Designing a minibinder for an exposed strand of a nuclear transport factor 2 family protein

The edge of a beta sheet poses a particular chemical problem. Its backbone offers hydrogen bonds, but water satisfies those too, so a binder generally needs side chains that also suit the surface on either side. Here the target is a bacterial nuclear transport factor 2 family protein, and that surface mixes hydrophobic and charged residues. All structures and binding effects described here come from a prediction model, and none was measured in a laboratory.

Target sequence: MTTPFDDITALLQAYFDGLYHSDAEKLRTVFHPDALYACATGGNLVCMRMDEYLPIVARRPSPASRGDPREDRIVAIEFAGPVTAMARVQCAILPRHFTDLLTLVLLDGRWQVMAKVFHYELDDTLSS

Starting binder, 63 residues: LPRRATRRGPDADLTARVIPNDNRPGYYWVEIVYHKHGRDWDETAYIEMTRAEARAALAAVAR

Modelled complex:
Amino acid sequence: MTTPFDDITALLQAYFDGLYHSDAEKLRTVFHPDALYACATGGNLVCMRMDEYLPIVARRPSPASRGDPREDRIVAIEFAGPVTAMARVQCAILPRHFTDLLTLVLLDGRWQVMAKVFHYELDDTLSS
Amino acid sequence: LPRRATRRGPDADLTARVIPNDNRPGYYWVEIVYHKHGRDWDETAYIEMTRAEARAALAAVAR
């Protein structure tokens, strides 16, 4: 038997792999079908459901195809009860570097992302 | 740095535990457990820290 921490860590690994390879079918196993995608970086809200977000993932060139280095990091996991959690994670789809706040639910013995709300920063080669 | 610290209060206990992050050598999970008396579940968090940060977190809980 695995702990909730181990189960969430495995889910987050699948999330990172799905993003790195632009693997929408893997991400479909990570997100609840009713999950929310939202970003307000730069002051304009982008808000999508999975039936809009996942096709976008499937159509873009993957970080793997560009040979991007992986920067995946699980920063924190917080439980609000036996079936409710949040994870703060980091990854990159260059030139963007993401910090994601992922809310998680446990349904039918399976942890799933219910919301991905995130901030990104761009590479700034002028500051080097 | 396998350490644990507990602070017991009138309404709740706070426990910190340090667990090596085997996937990132030199880093540790600091597990924080907040147990409100009378509940059958805990508010638990895991935060990745350096060794020095984990040591400081344990010291802070122990006080």
């Amino acid at each position: 038997m695995t702990t909730p921490f181990d189960d969430i860590t495995a889910l987050l690994q699948a999330y990172f792999d799905g993003l790195y390879h632009s693997d929408a079918e893997k991400l479909r196993t990570v997100f609840h079908p009713d999950a929310l995608y939202a970003c307000a970086t730069g002051g304009n809200l982008v808000c999508m459901r999975m039936d809009e977000y996942l096709p976008i993932v499937a159509r873009r060139p993957s970080p793997a195809s560009r040979g991007d280095p992986r920067e995946d990091r699980i920063v924190a996991i917080e439980f609000a009860g036996p079936v409710t959690a949040m994870a703060r994670v980091q990854c990159a789809i260059l030139p963007r570097h993401f910090t994601d706040l992922l809310t998680l639910v446990l349904l039918d013995g399976r942890w799933q992302v219910m919301a991905k709300v995130f901030h990104y920063e761009l590479d700034d080669t002028l500051s080097s | 740095l396998p350490r644990r610290a507990t602070r017991r209060g009138p309404d709740a206990d706070l426990t910190a535990r340090v667990i090596p992050n085997d996937n990132r050598p030199g880093y540790y999970w600091v597990e924080i457990v907040y147990h409100k008396h009378g509940r059958d579940w805990d508010e638990t968090a895991y935060i990745e820290m350096t060794r020095a940060e984990a040591r400081a977190a344990l010291a802070a809980v122990a006080r």

The binder's fourth strand pairs with the target, with T44, Y46 and E48 making backbone hydrogen bonds to target F79, I77 and V75, respectively. Binder W29 and Y46 cover a hydrophobic patch formed by target F5, I74 and F79, while E48 forms a salt bridge with target R73. Substitutions are always in the binder, and each mutant is built on and compared with the baseline, meaning the best design so far.

W29L/E43D/T44V/A45V changes the tryptophan lying against target F5 and I74, a glutamate grazing F79, the threonine paired with F79 and the alanine against E78. The mutant ranks lower. The model cannot place it reliably, so there are no new contacts to inspect. Leucine may cover the patch too poorly, but any of the four substitutions could be responsible.

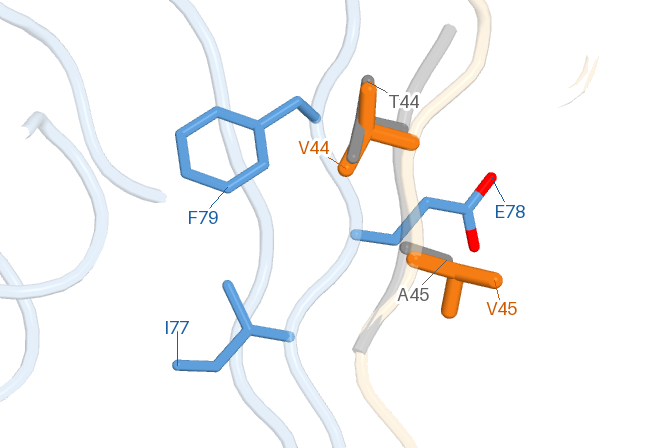
T44V and A45V are shown near target I77, E78 and F79, with old side chains in gray, new ones in orange and target residues in blue. Only one of the repeated predictions is pictured each time, with dashes for its possible hydrogen bonds; only those that persist from model to model count as bonds in the text.

W29F/W41Y/A45T/E48K alters the residues touching target F5 and I74 (W29), A80 and G81 (W41), E78 (A45), and R73 and V75 (E48). Predicted affinity decreases, and no dependable complex emerges. One plausible cause is that lysine puts a positive charge where glutamate pairs with target R73.

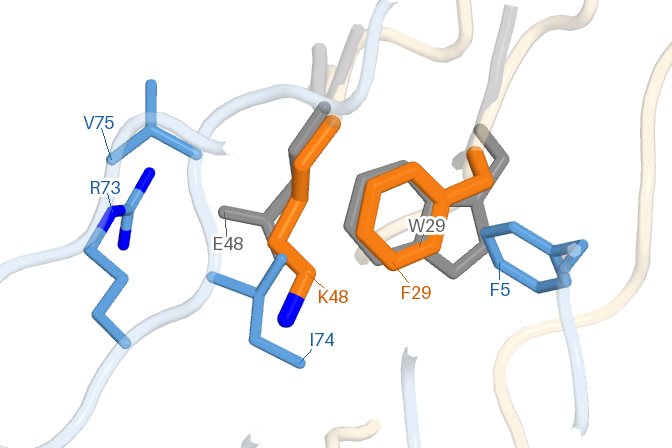
W29F and E48K appear beside target F5, R73, I74 and V75.

W29F alone shrinks the aromatic side chain resting on target F5 and I74. This is predicted to boost binding, and the mutant becomes the baseline. Phenylalanine touches the same two residues, while binder W41 loses its contacts with target A80 and G81, which are apparently dispensable. The smaller ring may fit the patch more comfortably. The result also suggests that the previous mutant suffers from its other substitutions.

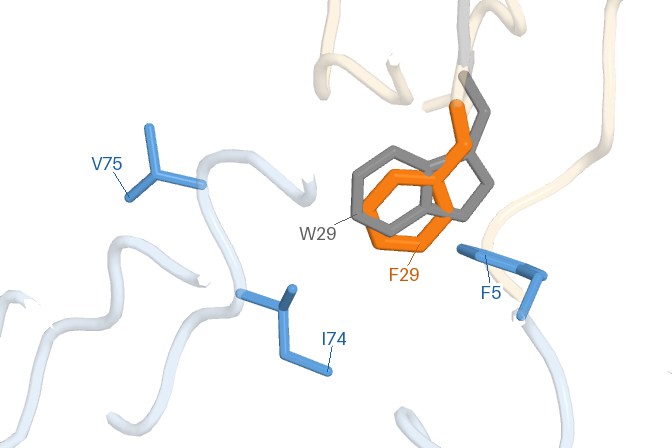
W29F is shown with target F5, I74 and V75.

F29W/E48R restores tryptophan over target F5 and I74 and replaces the glutamate that bridges to R73 and lies against V75. By the model, this mutant is far less likely to bind, and its position on the target is uncertain. Beyond undoing the phenylalanine gain, it probably turns the attraction to target R73 into repulsion.

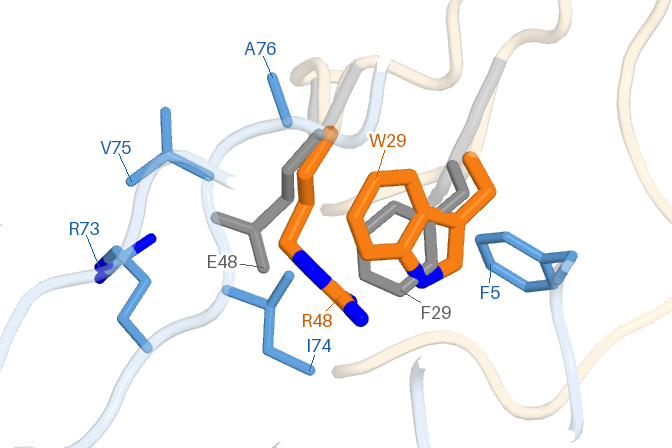
F29W and E48R are drawn with target F5, R73, I74, V75 and A76.

E48A trims that same glutamate, the partner of target R73 and V75, to a methyl group. It is expected to be a weaker binder. Alanine keeps both the backbone hydrogen bond and the packing with target V75, but the salt bridge is gone. Since nothing else is substituted, this is good evidence that the carboxylate contributes beyond the strand pairing.

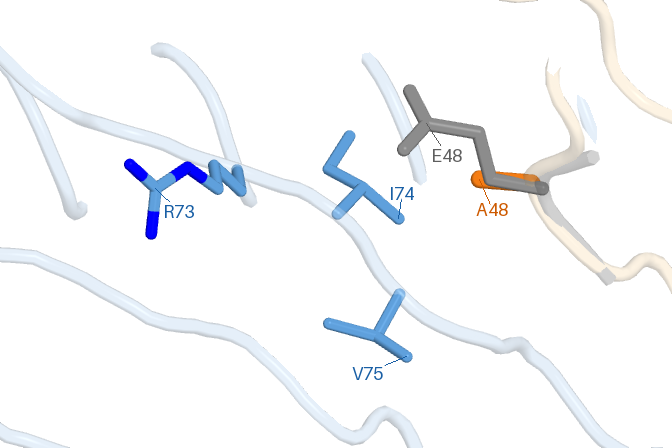
E48A appears next to target R73, I74 and V75.

R3Y/F29W/I47V/E48Y changes a loop arginine with no lasting target contact, the ring on target F5 and I74, an isoleucine brushing V75 and A76, and the glutamate paired with R73. Predicted affinity decreases sharply, with no trustworthy binding arrangement. Restoring tryptophan and losing the carboxylate are each unfavorable separately, so their costs may combine here.

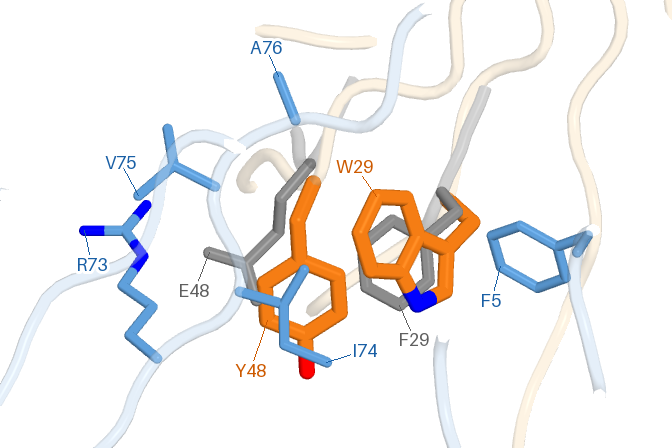
F29W and E48Y are shown among target F5, R73, I74, V75 and A76.

R24Y replaces a loop arginine that rests against target R73 despite their like charges. The mutant ranks lower. Tyrosine still lies against R73 and adds a hydrogen bond to it, so the contacts do not explain the loss. Removing an apparent charge conflict does not guarantee an improvement.

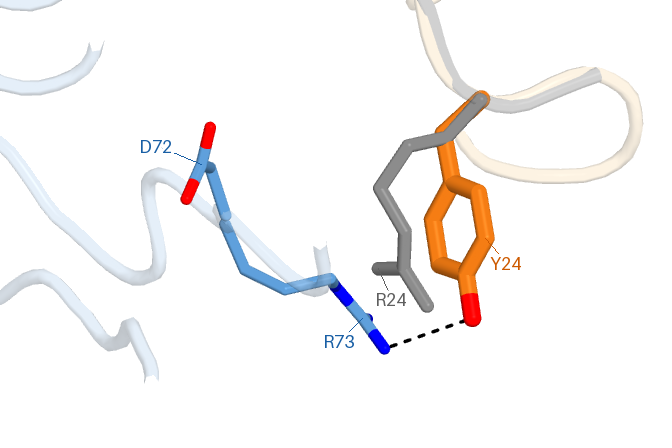
R24Y is drawn beside target D72 and R73.

R24D/F29W reverses the charge next to target R73 and enlarges the ring on F5 and I74. The pair is predicted to diminish binding greatly, and the model settles on no convincing complex. Aspartate could in principle attract R73, but nothing here shows a benefit. Tryptophan probably accounts for part of the loss, and R24 may be useful in a way its charge does not reveal.

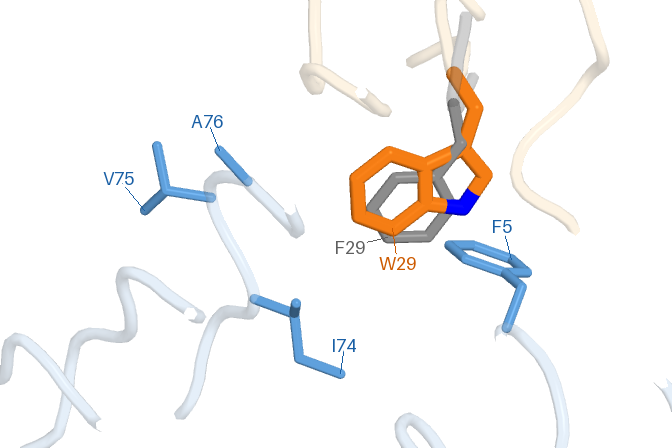
F29W appears with target F5, I74, V75 and A76.

A45G/Y46H changes the middle of the pairing strand, where A45 touches target E78 and Y46 covers F5 and F79 while its backbone bonds to I77. This is expected to be a much weaker binder, and its contacts cannot be assigned. Glycine tends to destabilize strands, and histidine is smaller and more polar than tyrosine, so either could be at fault.

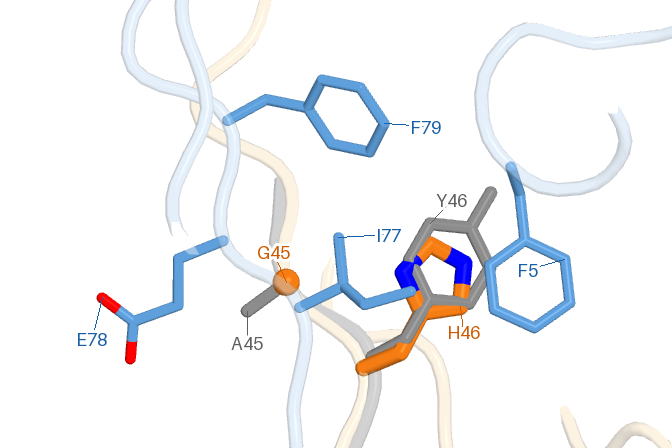
Y46H and A45G are shown with target F5, I77, E78 and F79.

R17K/E43D makes two charge-preserving substitutions at positions with no consistent target contact. Predicted affinity is essentially unchanged, and neither is carried forward. The new residues also stay clear of the target, which probably explains the neutral result, although binder E48 picks up some packing against target R73.

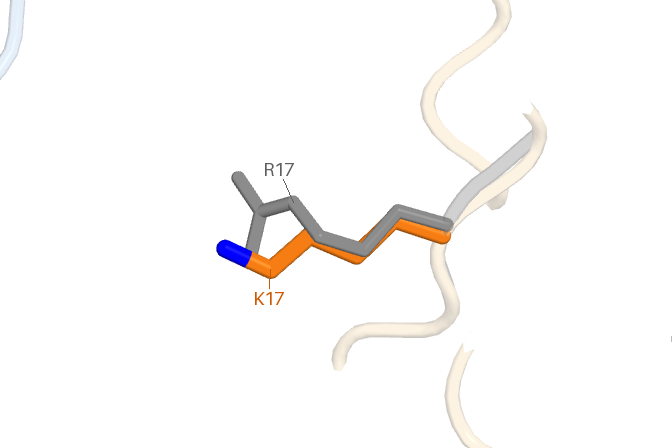
R17K is shown with no target residue near enough to draw.

N23S/R24H/F29W/A45L alters an asparagine skimming target Q13, the arginine against R73, the ring on F5 and I74, and the alanine on E78. The model finds this mutant less likely to bind. W29 and L45 keep their predecessors' partners, while S23 and H24 make no stable target contact. The return to tryptophan could be enough to explain the drop, though the lost loop contacts may contribute.

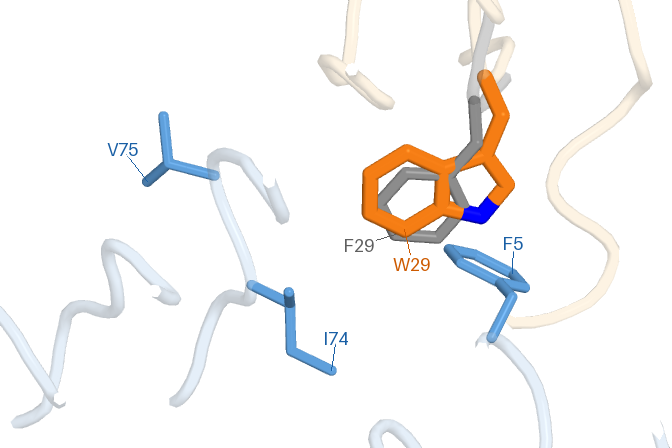
F29W is drawn against target F5, I74 and V75.

A45R/L58V replaces the alanine touching target E78 and a helix leucine outside the interface. Predicted affinity increases, and both substitutions join W29F in the baseline. R45 lies against E78, and V58 stays off the target. A long, positive side chain beside a glutamate is an appealing explanation, but no salt bridge is seen in this mutant, and an indirect effect of V58 remains possible.

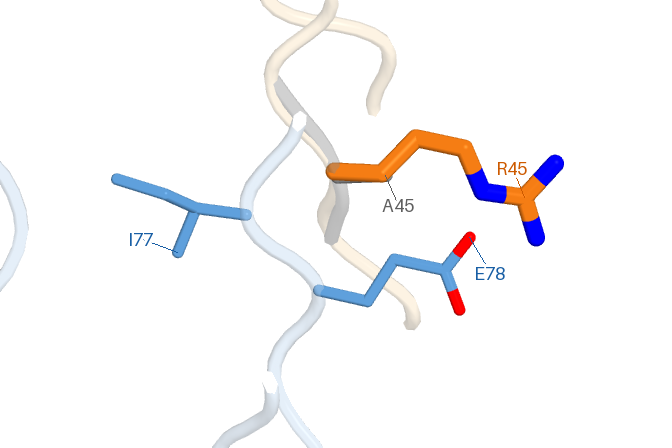
A45R appears alongside target I77 and E78.

R24Y/T44H/R45Y/Y46W changes the loop contact with target R73 and three consecutive strand residues that meet F79, E78, F5 and I77. The mutant ranks far lower and has no reliable placement. R24Y is already unfavorable alone, and the bulkier rings along the strand may also obstruct backbone pairing.

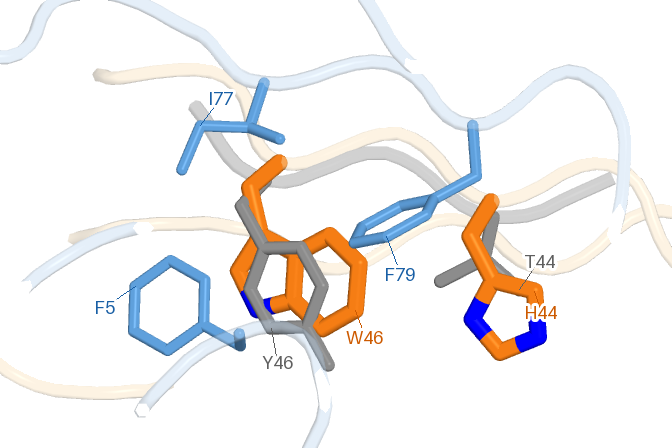
Y46W and T44H are shown near target F5, I77 and F79.

D22K/I32F/E43D/T44I changes three residues without persistent target contacts, plus the threonine that pairs with and leans on target F79. It is expected to be a stronger binder, and all four substitutions enter the baseline. I44 keeps both interactions with F79, and binder Y46 now also packs against target I77. Isoleucine retains threonine's strand-friendly branching while offering a wholly nonpolar surface to the aromatic ring. That makes T44I a plausible contributor, but no mutant isolates it.

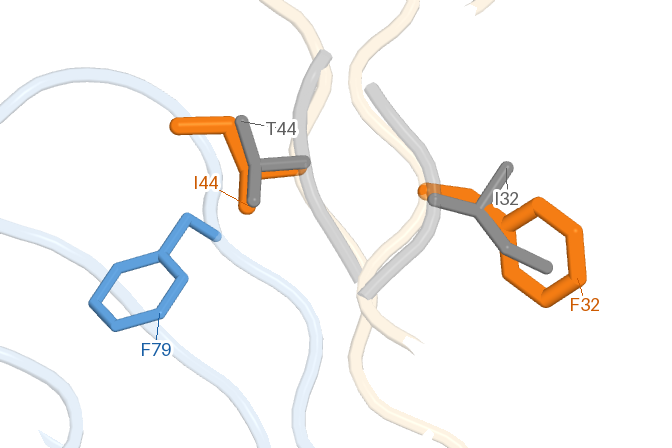
T44I and I32F are drawn with target F79.

F29W/I44T/R45V/E48Y replaces the residues on target F5 and I74 (F29), F79 (I44), E78 (R45), and R73 and V75 (E48). This is predicted to diminish binding severely, leaving the bound geometry unresolved. The loss is probably cumulative, since three adopted side chains disappear along with the glutamate that supplies the salt bridge.

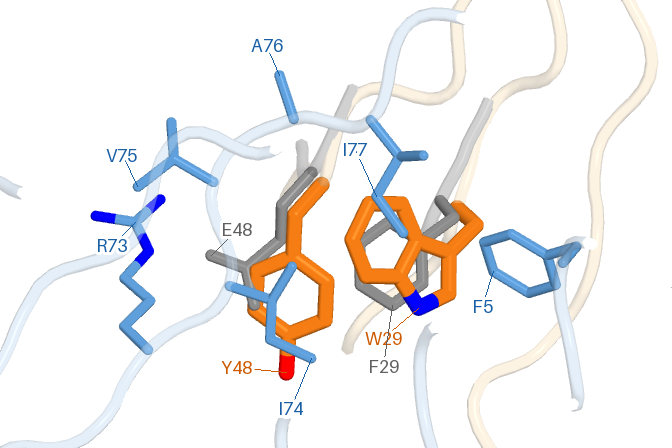
E48Y and F29W appear with target F5, R73, I74, V75, A76 and I77.

K22D/F29W/D43E/I44T returns four positions to their starting residues. K22 and D43 sit off the interface, F29 touches target F5 and I74, and I44 meets F79. Predicted affinity decreases steeply. W29 keeps the same partners, but T44 retains only the backbone bond to F79. Binder Y46 loses its packing against target I77, as does E48 against R73 and V75. Binder R45 gains a salt bridge with target E78, which apparently cannot make up for looser packing along the strand.

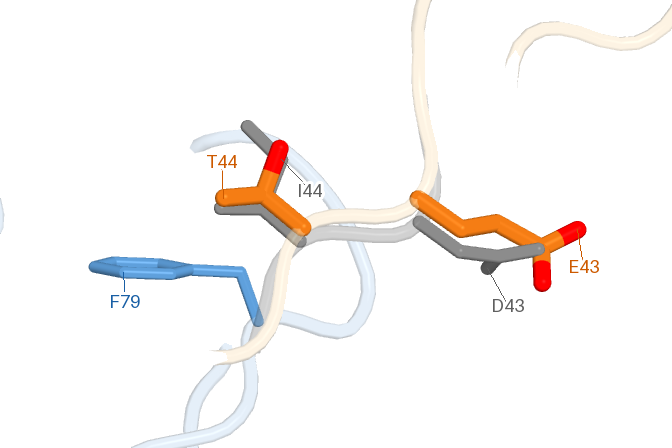
I44T and D43E are shown beside target F79.

N23T/F29Y/I47R/E48A changes an asparagine lightly touching target T9 and Q13, the ring on F5 and I74, an isoleucine grazing V75 and A76, and the glutamate bridging to R73. The mutant ranks lower. T23 still brushes Q13, Y29 keeps both hydrophobic partners, and A48 holds on to V75 without the salt bridge. R47 lands near the like charge of target R88. The missing bridge and this possible repulsion are likely causes, so the tyrosine cannot be judged separately.

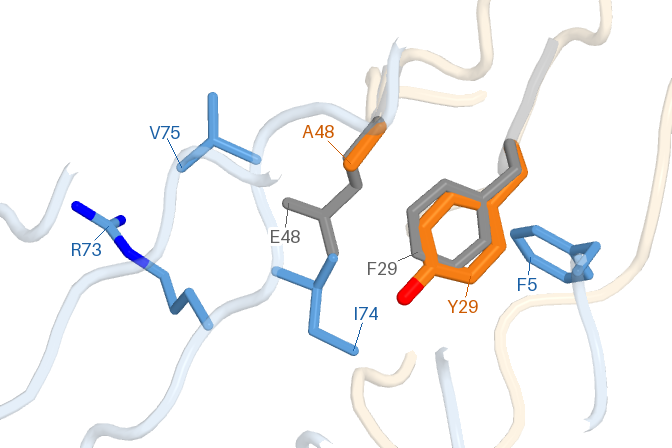
E48A and F29Y are drawn with target F5, R73, I74 and V75.

The best design overall carries D22K/W29F/I32F/E43D/T44I/A45R/L58V. It ranks far higher than the starting binder, and the model is confident in its interface.

Final sequence: LPRRATRRGPDADLTARVIPNKNRPGYYFVEFVYHKHGRDWDDIRYIEMTRAEARAAVAAVAR

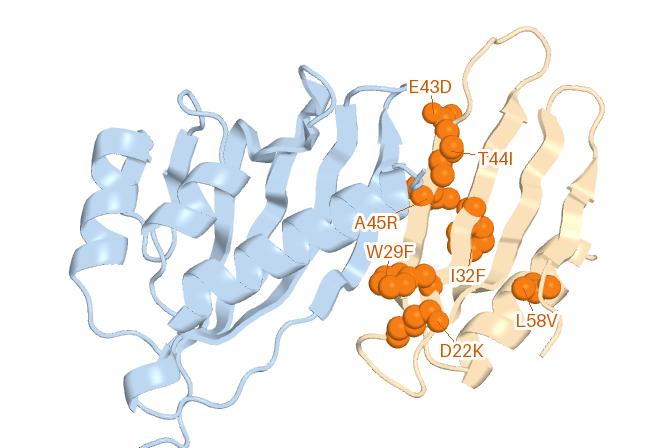
The whole final complex is shown with the target in pale blue, the binder in pale orange and the side chains that differ from the start as orange spheres.

Against this target, the predictions favor a binder strand whose positions 44, 46 and 48 hydrogen-bond to the backbone of target F79, I77 and V75, with close side-chain packing around it. Single substitutions give the clearest preferences: phenylalanine over tryptophan at 29 for target F5 and I74, glutamate over alanine at 48 for target R73, and, for unclear reasons, arginine over tyrosine at 24. With less certainty, because the evidence comes from combined substitutions, they favor nonpolar isoleucine at 44 against target F79, arginine at 45 beside E78, and tyrosine at 46 across F5, I77 and F79.

The predictions disfavor tryptophan at binder position 29 and any tested replacement of E48. Mutants with glycine or added aromatic bulk in the pairing strand also fare poorly, as does one that places a positive charge near target R88, although none of those features is tested alone. A new hydrogen bond or salt bridge is not enough in itself to raise predicted affinity, so it should be weighed against what happens to the rest of the interface.